Student: The target is a bacterial YgiT-type zinc finger protein: MKCFECGGEVLKTLGAVKMACPDGGFIIFKDIPMNQCRQCGEQYIPGKWAEKIGFMMRNRESLTPSEIIQVPVVTPASDACA

The starting binder is a nanobody, numbered sequentially along its chain: EVKLVESGGGLVQPGGSLRLSCAASGRIGRIYAMGWYRQTPGKQRDLVAGIFSDGSINYGDSVKGRFTISRDNTKNTVYLQMNSLKPEDTAVYYCAAYFRIRGSSKLAIYWGQGTQVTVSS

Folding the sequences together gives this model.
């Protein structure tokens, strides 16, 4: 297909979808079929895959992760210059 | 669980007109854009016309001035008015709908089943 945003060439690929959690964390879904525009970079996934991911996110406590990674979280000091 | 239902295709003579309709149903509250693509055998789907949620519109170069996209937000329906039809407009026309995925930067795309438009003398 041609890109809806810019009319550029779209390539089929596999990519990752990062989904934000309500608690501030996230879950990464790997190897998701995508169409990516070579010109503007916009990424499109099939609606059925988006629905599957949405279902998995609603039931995320039942997921079996293939990996678990630790992500550093840093709170900069707000009054450091005052 | 978004469904797109197309109608309005058919056989028409060169210079004629057709109006395509595409009704979206299901969980449609965050539609980013809707539009029309067309495909001939052995080729990729080409963008014909699109309408964004902010009302902006784009057209493919080969249809500018002849085709008009419009939207009825009360029915979640887009229309494609096709005037001055040419044999090269013969294709399967697909409705597409695009959604922002909540919690992600990606767009989801849904397709209709397609409707045949044939322009033949």
């Amino acid at each position: 297909m041609k890109c809806f945003e810019c009319g550029g060439e779209v390539l089929k690929t596999l990519g990752a979808v990062k989904m934000a959690c309500p608690d501030g964390g996230f879950i990464i879904f790997k190897d998701i079929p995508m169409n990516q525009c070579r010109q503007c970079g916009e990424q499109y996934i099939p609606g059925k895959w988006a629905e599957k991911i949405g279902f998995m996110m609603r039931n995320r406590e039942s997921l079996t992760p293939s990996e678990i990674i630790q992500v550093p979280v840093v709170t900069p000091a707000s009054d450091a210059c005052a | 669980e978004v469904k797109l239902v197309e109608s309005g295709g058919g056989l028409v003579q060169p210079g004629g007109s057709l109006r395509l309709s595409c009704a979206a149903s299901g969980r449609i509250g965050r539609i980013y854009a809707m539009g029309w693509y067309r495909q001939t055998p052995g080729k990729q789907r080409d963008l014909v016309a699109g309408i964004f949620s902010d009302g902006s519109i784009n057209y493919g170069d080969s249809v500018k001035g002849r085709f008009t996209i419009s939207r009825d937000n009360t029915k979640n329906t887009v229309y494609l008015q096709m005037n001055s039809l040419k044999p090269e407009d013969t294709a399967v026309y697909y409705c597409a709908a695009y959604f922002r995925i909540r919690g992600s930067s990606k767009l989801a795309i849904y397709w209709g089943q397609g409707t045949q438009v044939t322009v033949s003398s």

All structures and binding effects here are computed, not measured.

Does Arg100 to Lys make this binder stickier to the target?

Tutor: No, it is predicted to be about equally sticky. Neither positive side chain makes a lasting target contact from this CDR3 position, so the parent sequence keeps Arg100.

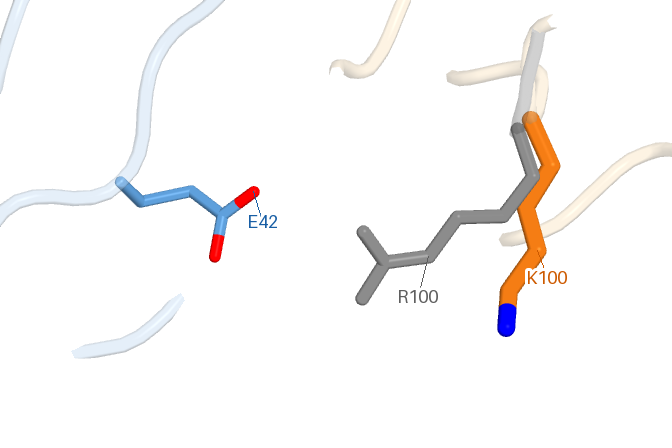
Arg100 to Lys is shown with target Glu42, with the old side chain gray, the new one orange and the target blue. Dashes in these pictures mark polar contacts in a single prediction; a bond that most other predictions lack is treated as absent in the text.

Student: Would Ala108 to Met compromise the binder's hold?

Tutor: Yes, severely, according to the prediction. Ala108 in CDR3 just grazes target Ile45, Gly47 and Ala50, and the mutant cannot be placed reliably on the target. There may be room for a methyl group and little more.

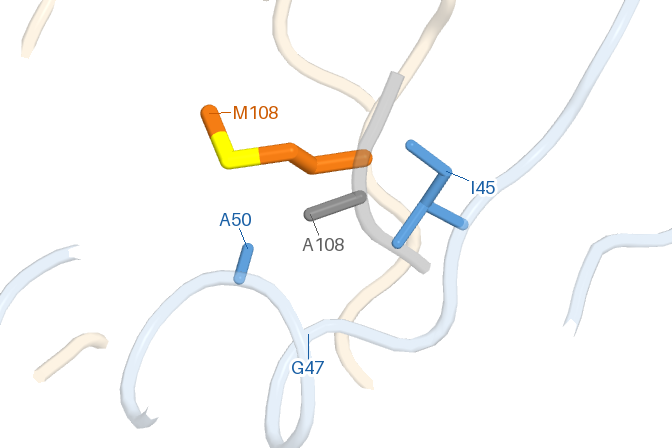
Ala108 to Met is shown with target Ile45, Gly47 and Ala50.

Student: Would the Phe52 to Met mutant bind more weakly than the parent sequence, or more strongly?

Tutor: Probably neither; predicted binding is roughly equal. Phe52 in CDR2 rests against target Phe4 and Glu5. Methionine, also hydrophobic, keeps only the Phe4 contact, which seems to suffice. Phe52 stays.

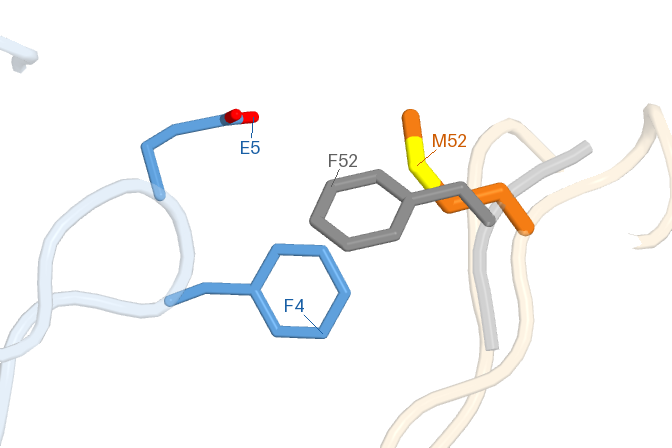
Phe52 to Met is shown with target Phe4 and Glu5.

Student: My colleague thinks the Ala108 to Leu mutant binds more poorly than the parent sequence. Is that true?

Tutor: Yes, predicted binding is far poorer. Alanine's light contact with target Ile45, Gly47 and Ala50 again gives way to an uncertain binding arrangement. Leucine and methionine are both hydrophobic but differ in shape, which suggests that bulk is the problem.

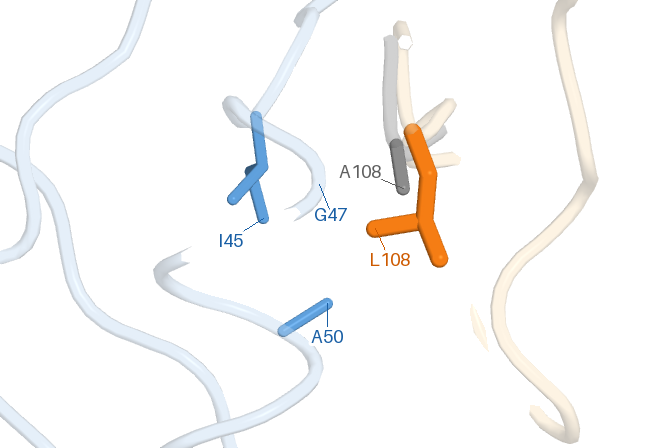
Ala108 to Leu is shown with target Ile45, Gly47 and Ala50.

Student: Does Tyr98 to Trp make the binder stickier?

Tutor: No, it is modelled as about equally sticky. Either ring at this CDR3 position lies against target Phe4 and Tyr44. Elsewhere, binder Gln44 loses its packing with target Lys2, as do binder Arg45 and Ile109 with target Met1. The larger ring is not adopted.

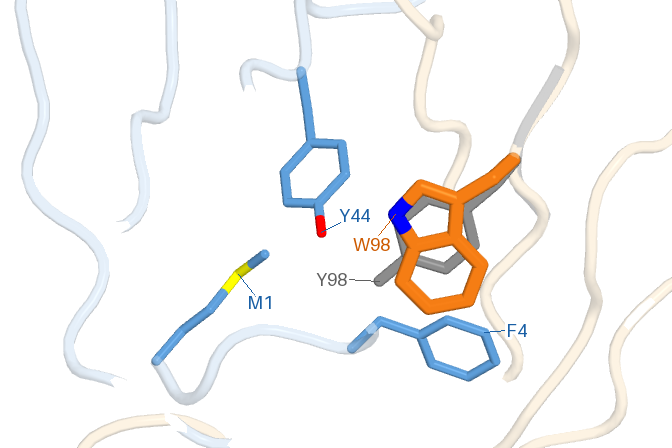
Tyr98 to Trp is shown with target Met1, Phe4 and Tyr44.

Student: Would Tyr110 to Arg compromise the hold?

Tutor: Yes, the hold is expected to weaken. Tyr110 in CDR3 leans on target Gly47 and Glu51, hydrogen bonding to Glu51 and the Gly47 backbone. The mutant has no dependable bound structure. Arginine might seem a natural partner for glutamate, but its flexible chain probably cannot replace the ring's fit against this helix.

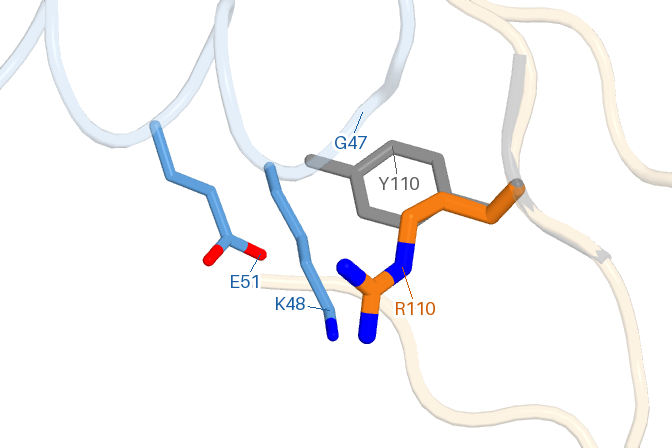
Tyr110 to Arg is shown with target Gly47, Lys48 and Glu51.

Student: Would the Ser104 to Thr mutant bind more weakly or more strongly?

Tutor: More strongly, the prediction says, and it becomes the parent sequence. Both residues only brush target Val17, Lys18 and Met19 from CDR3. Binder Ile101 loses its packing with target Met19, and binder Gly103 its backbone hydrogen bond with target Ala20, so the contacts do not explain the gain.

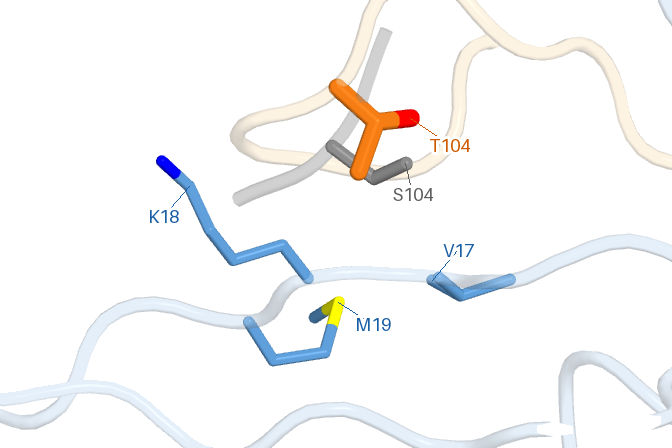
Ser104 to Thr is shown with target Val17, Lys18 and Met19.

Student: My colleague expects poorer binding from Lys106 to Asp. Do you agree?

Tutor: Yes, computed binding is far poorer. Lys106 in CDR3 lies along target Val17, Met34, Gln43 and Ile45 and hydrogen bonds to Gln43. With aspartate, no convincing complex emerges. Lysine's long hydrocarbon stem probably suits this largely hydrophobic patch, where a short, charged side chain would be costly to bury.

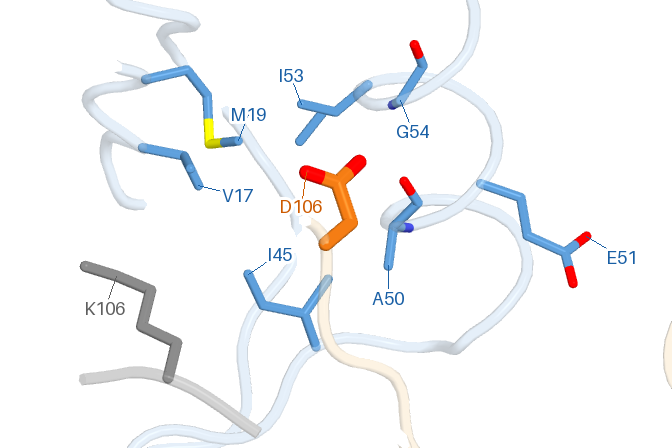
Lys106 to Asp is laid onto the parent's pose, with target Val17, Met19, Ile45, Ala50, Glu51, Ile53 and Gly54.

Student: Does Tyr32 to Asp make the binder stickier?

Tutor: Yes, it is predicted to be stickier, and Asp32 joins Thr104 in the parent sequence. Tyr32 in CDR1 touches and hydrogen bonds to target Glu5, whereas aspartate has no persistent contact. Binder Tyr37 gains packing with target Met1 and a hydrogen bond to the target Phe4 backbone, and binder Gln44 gains one to target Glu9. Binder Arg100 loses a salt bridge that it makes with target Glu42 in the Thr104 parent. The benefit may be indirect, through better seating of the framework.

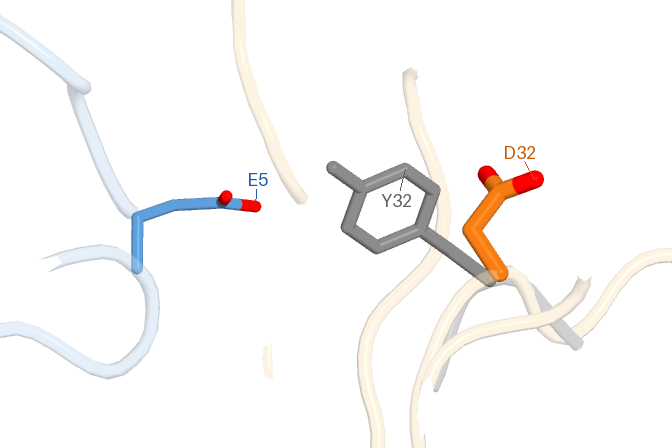
Tyr32 to Asp is shown with target Glu5.

Student: Would Met34 to Trp in the binder compromise its hold?

Tutor: Yes, the modelled hold weakens. Either residue at this CDR1 position only skims target Phe4. However, binder Tyr37 loses its packing and hydrogen bond with Phe4, and binder Tyr98 loses a hydrogen bond to target Glu5. The bulky ring may disturb its neighbours.

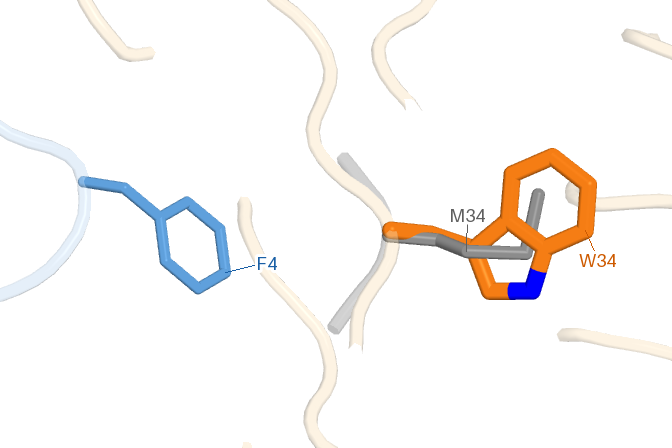
Binder Met34 to Trp is shown with target Phe4.

Student: Would the Tyr98 to Asp mutant bind more weakly or more strongly?

Tutor: Far more weakly, by prediction. Aspartate still touches target Phe4, but gives up tyrosine's packing with target Tyr44 and puts a negative charge near target Glu5 in place of a hydrogen bond. Binder Phe52 also comes off Phe4. Repulsion and lost packing probably outweigh the contacts gained, binder Arg100 with target Glu42 and binder Thr104 with target Met19.

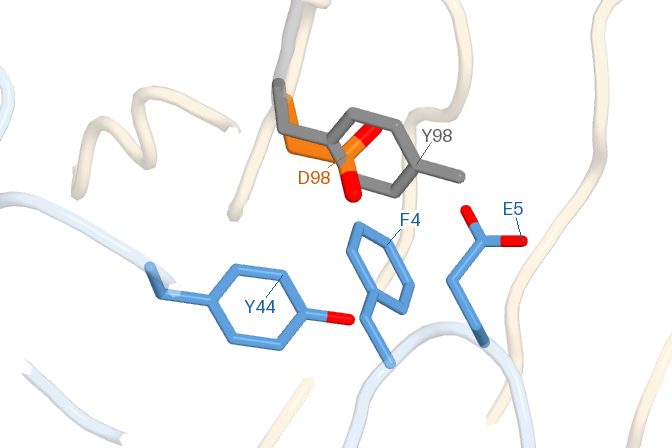
Tyr98 to Asp is shown with target Phe4, Glu5 and Tyr44.

Student: Is it true, as my colleague thinks, that Tyr98 to Leu gives poorer binding?

Tutor: No, predicted binding is stronger, and Leu98 enters the parent sequence. Leucine keeps the contacts with target Phe4 and Tyr44 without the hydrogen bond to Glu5, so hydrophobic fit seems to matter most here. Binder Asn58 and Lys106 gain hydrogen bonds to the target backbone at Glu5 and Ala16 respectively, while binder Leu107 loses packing with target Glu42, and binder Ile109 with target Tyr44.

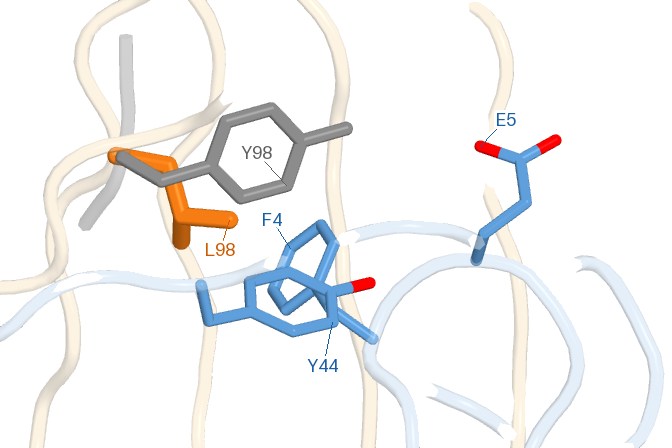
Tyr98 to Leu is shown with target Phe4, Glu5 and Tyr44.

Student: Does Phe52 to Arg make the binder stickier?

Tutor: No, it is computed to be about equally sticky, so Phe52 stays. Packing against target Phe4 is exchanged for a salt bridge with target Glu5. Binder Asn58 shifts its hydrogen bond from the Glu5 backbone to that of Phe4, binder Tyr37 loses packing with Phe4, and binder Val2 loses its hydrogen bond to target Glu51. Gains and losses appear to cancel.

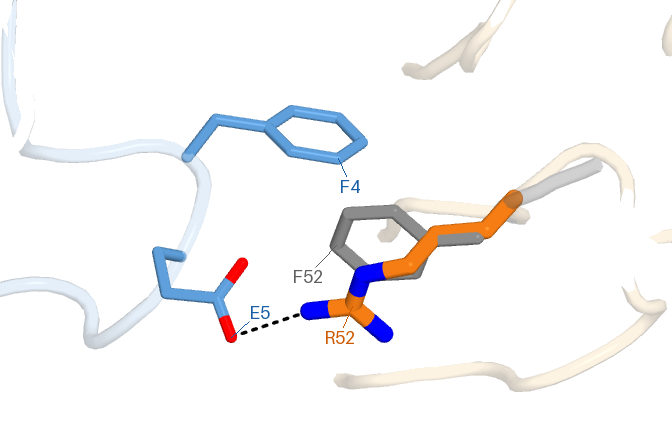
Phe52 to Arg is shown with target Phe4 and Glu5.

Student: Would Lys106 to Ile compromise the hold?

Tutor: Unlikely; the predicted hold stays about the same, and Lys106 is kept. Isoleucine still covers target Val17, Gln43 and Ile45, though it loses target Met34 and lysine's hydrogen bonds. Binder Asn58 gains a hydrogen bond to the target Phe4 backbone. Taken with the aspartate mutant, this suggests that position 106 needs nonpolar surface more than positive charge.

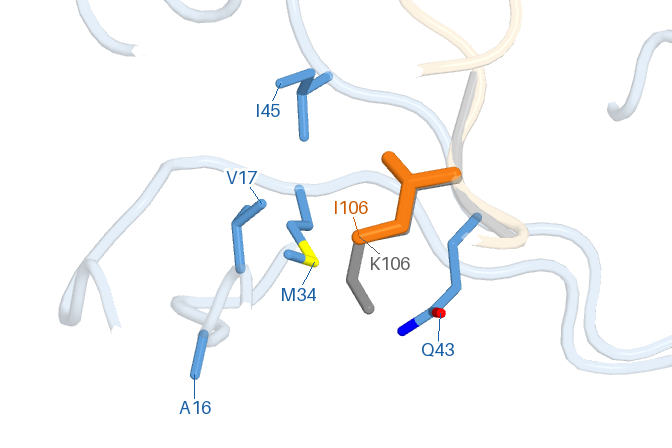
Lys106 to Ile is shown with target Ala16, Val17, Met34, Gln43 and Ile45.

Student: Would the Tyr110 to His mutant bind more weakly or more strongly?

Tutor: Probably neither; modelled binding is roughly equal, and Tyr110 remains. Histidine sits against target Gly47 and Glu51 without tyrosine's hydrogen bonds. Binder Glu1 loses its hydrogen bond to Glu51, and binder Lys106 its packing with target Val17 and bond to target Gln43, while binder Asn58 again bonds to the target Phe4 backbone. Since arginine fares worse, a flat ring may be what counts.

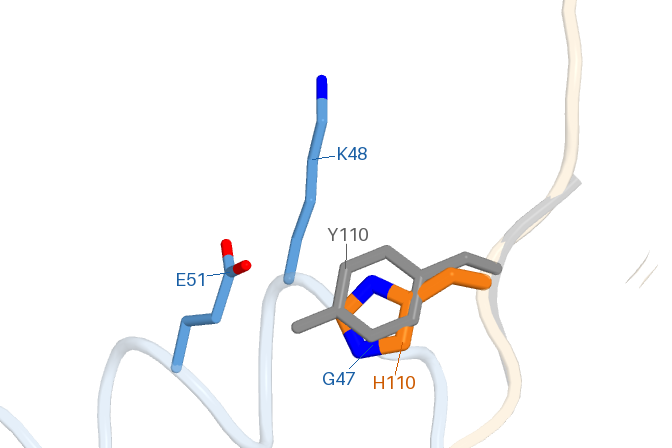
Tyr110 to His is shown with target Gly47, Lys48 and Glu51.

Student: My colleague suspects that the Ser105 to Leu mutant binds more poorly. What is your view?

Tutor: Binding is predicted to be comparable. Ser105 in CDR3 lightly touches target Glu42 and Gln43, and leucine just reaches Gln43, so its extra hydrophobic surface seems to go unused. Binder Asn58 gains the same backbone bond to target Phe4, but the mutation is not carried forward.

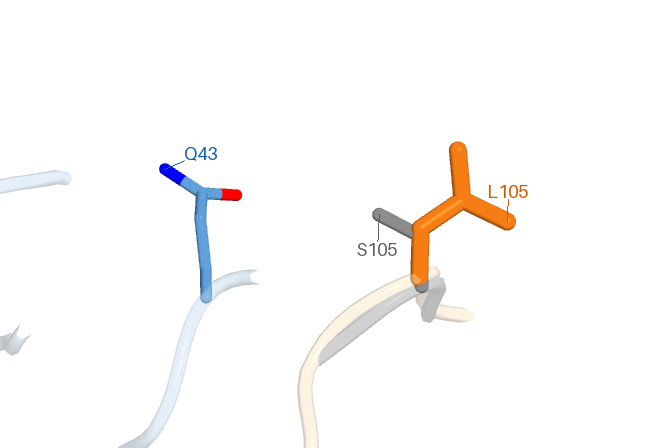
Ser105 to Leu is shown with target Gln43.

Student: Which design comes out best overall?

Tutor: The one combining Ser104 to Thr, Tyr32 to Asp and Tyr98 to Leu. It has a confidently modelled interface and is predicted to bind far better than the start. Its sequence is: EVKLVESGGGLVQPGGSLRLSCAASGRIGRIDAMGWYRQTPGKQRDLVAGIFSDGSINYGDSVKGRFTISRDNTKNTVYLQMNSLKPEDTAVYYCAALFRIRGTSKLAIYWGQGTQVTVSS

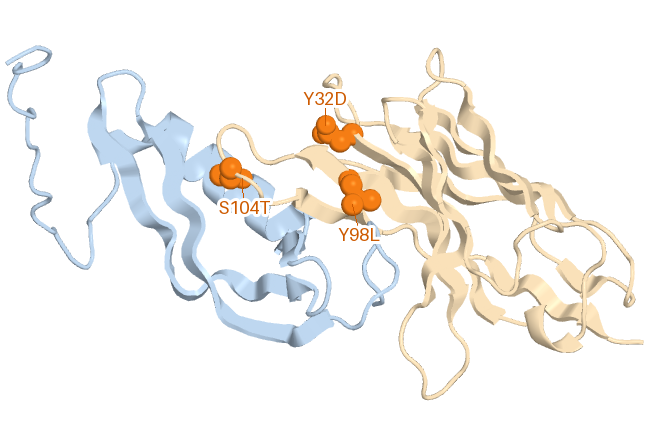
The final complex has the target in pale blue and the binder in pale orange, with Asp32, Leu98 and Thr104 as orange spheres.

Student: What does this target want from a binder?

Tutor: The predictions favor a CDR3 that pairs backbone to backbone with the target, binder Leu107 and Ile109 running along target Gln43, Ile45 and Gly47. Around that pairing, they favor a small residue at binder position 108, a side chain with ample nonpolar surface at 106 and a ring at 110, while binder Ile101 covers target Met19, Ile45 and Ala50.

They also favor a hydrophobic surround for target Phe4, formed by binder Ala33, Tyr37, Leu47, Phe52 and position 98, where leucine does best of those tried. Framework residues Tyr37, Gln44, Arg45 and Trp111 hold the target's N-terminal end. Binder Asp32 and Thr104 are preferred despite little direct contact, and positions 52, 100 and 105 tolerate the mutations tried.

The predictions argue against bulk at binder position 108, tryptophan at 34, aspartate at 98 or 106, and arginine at 110.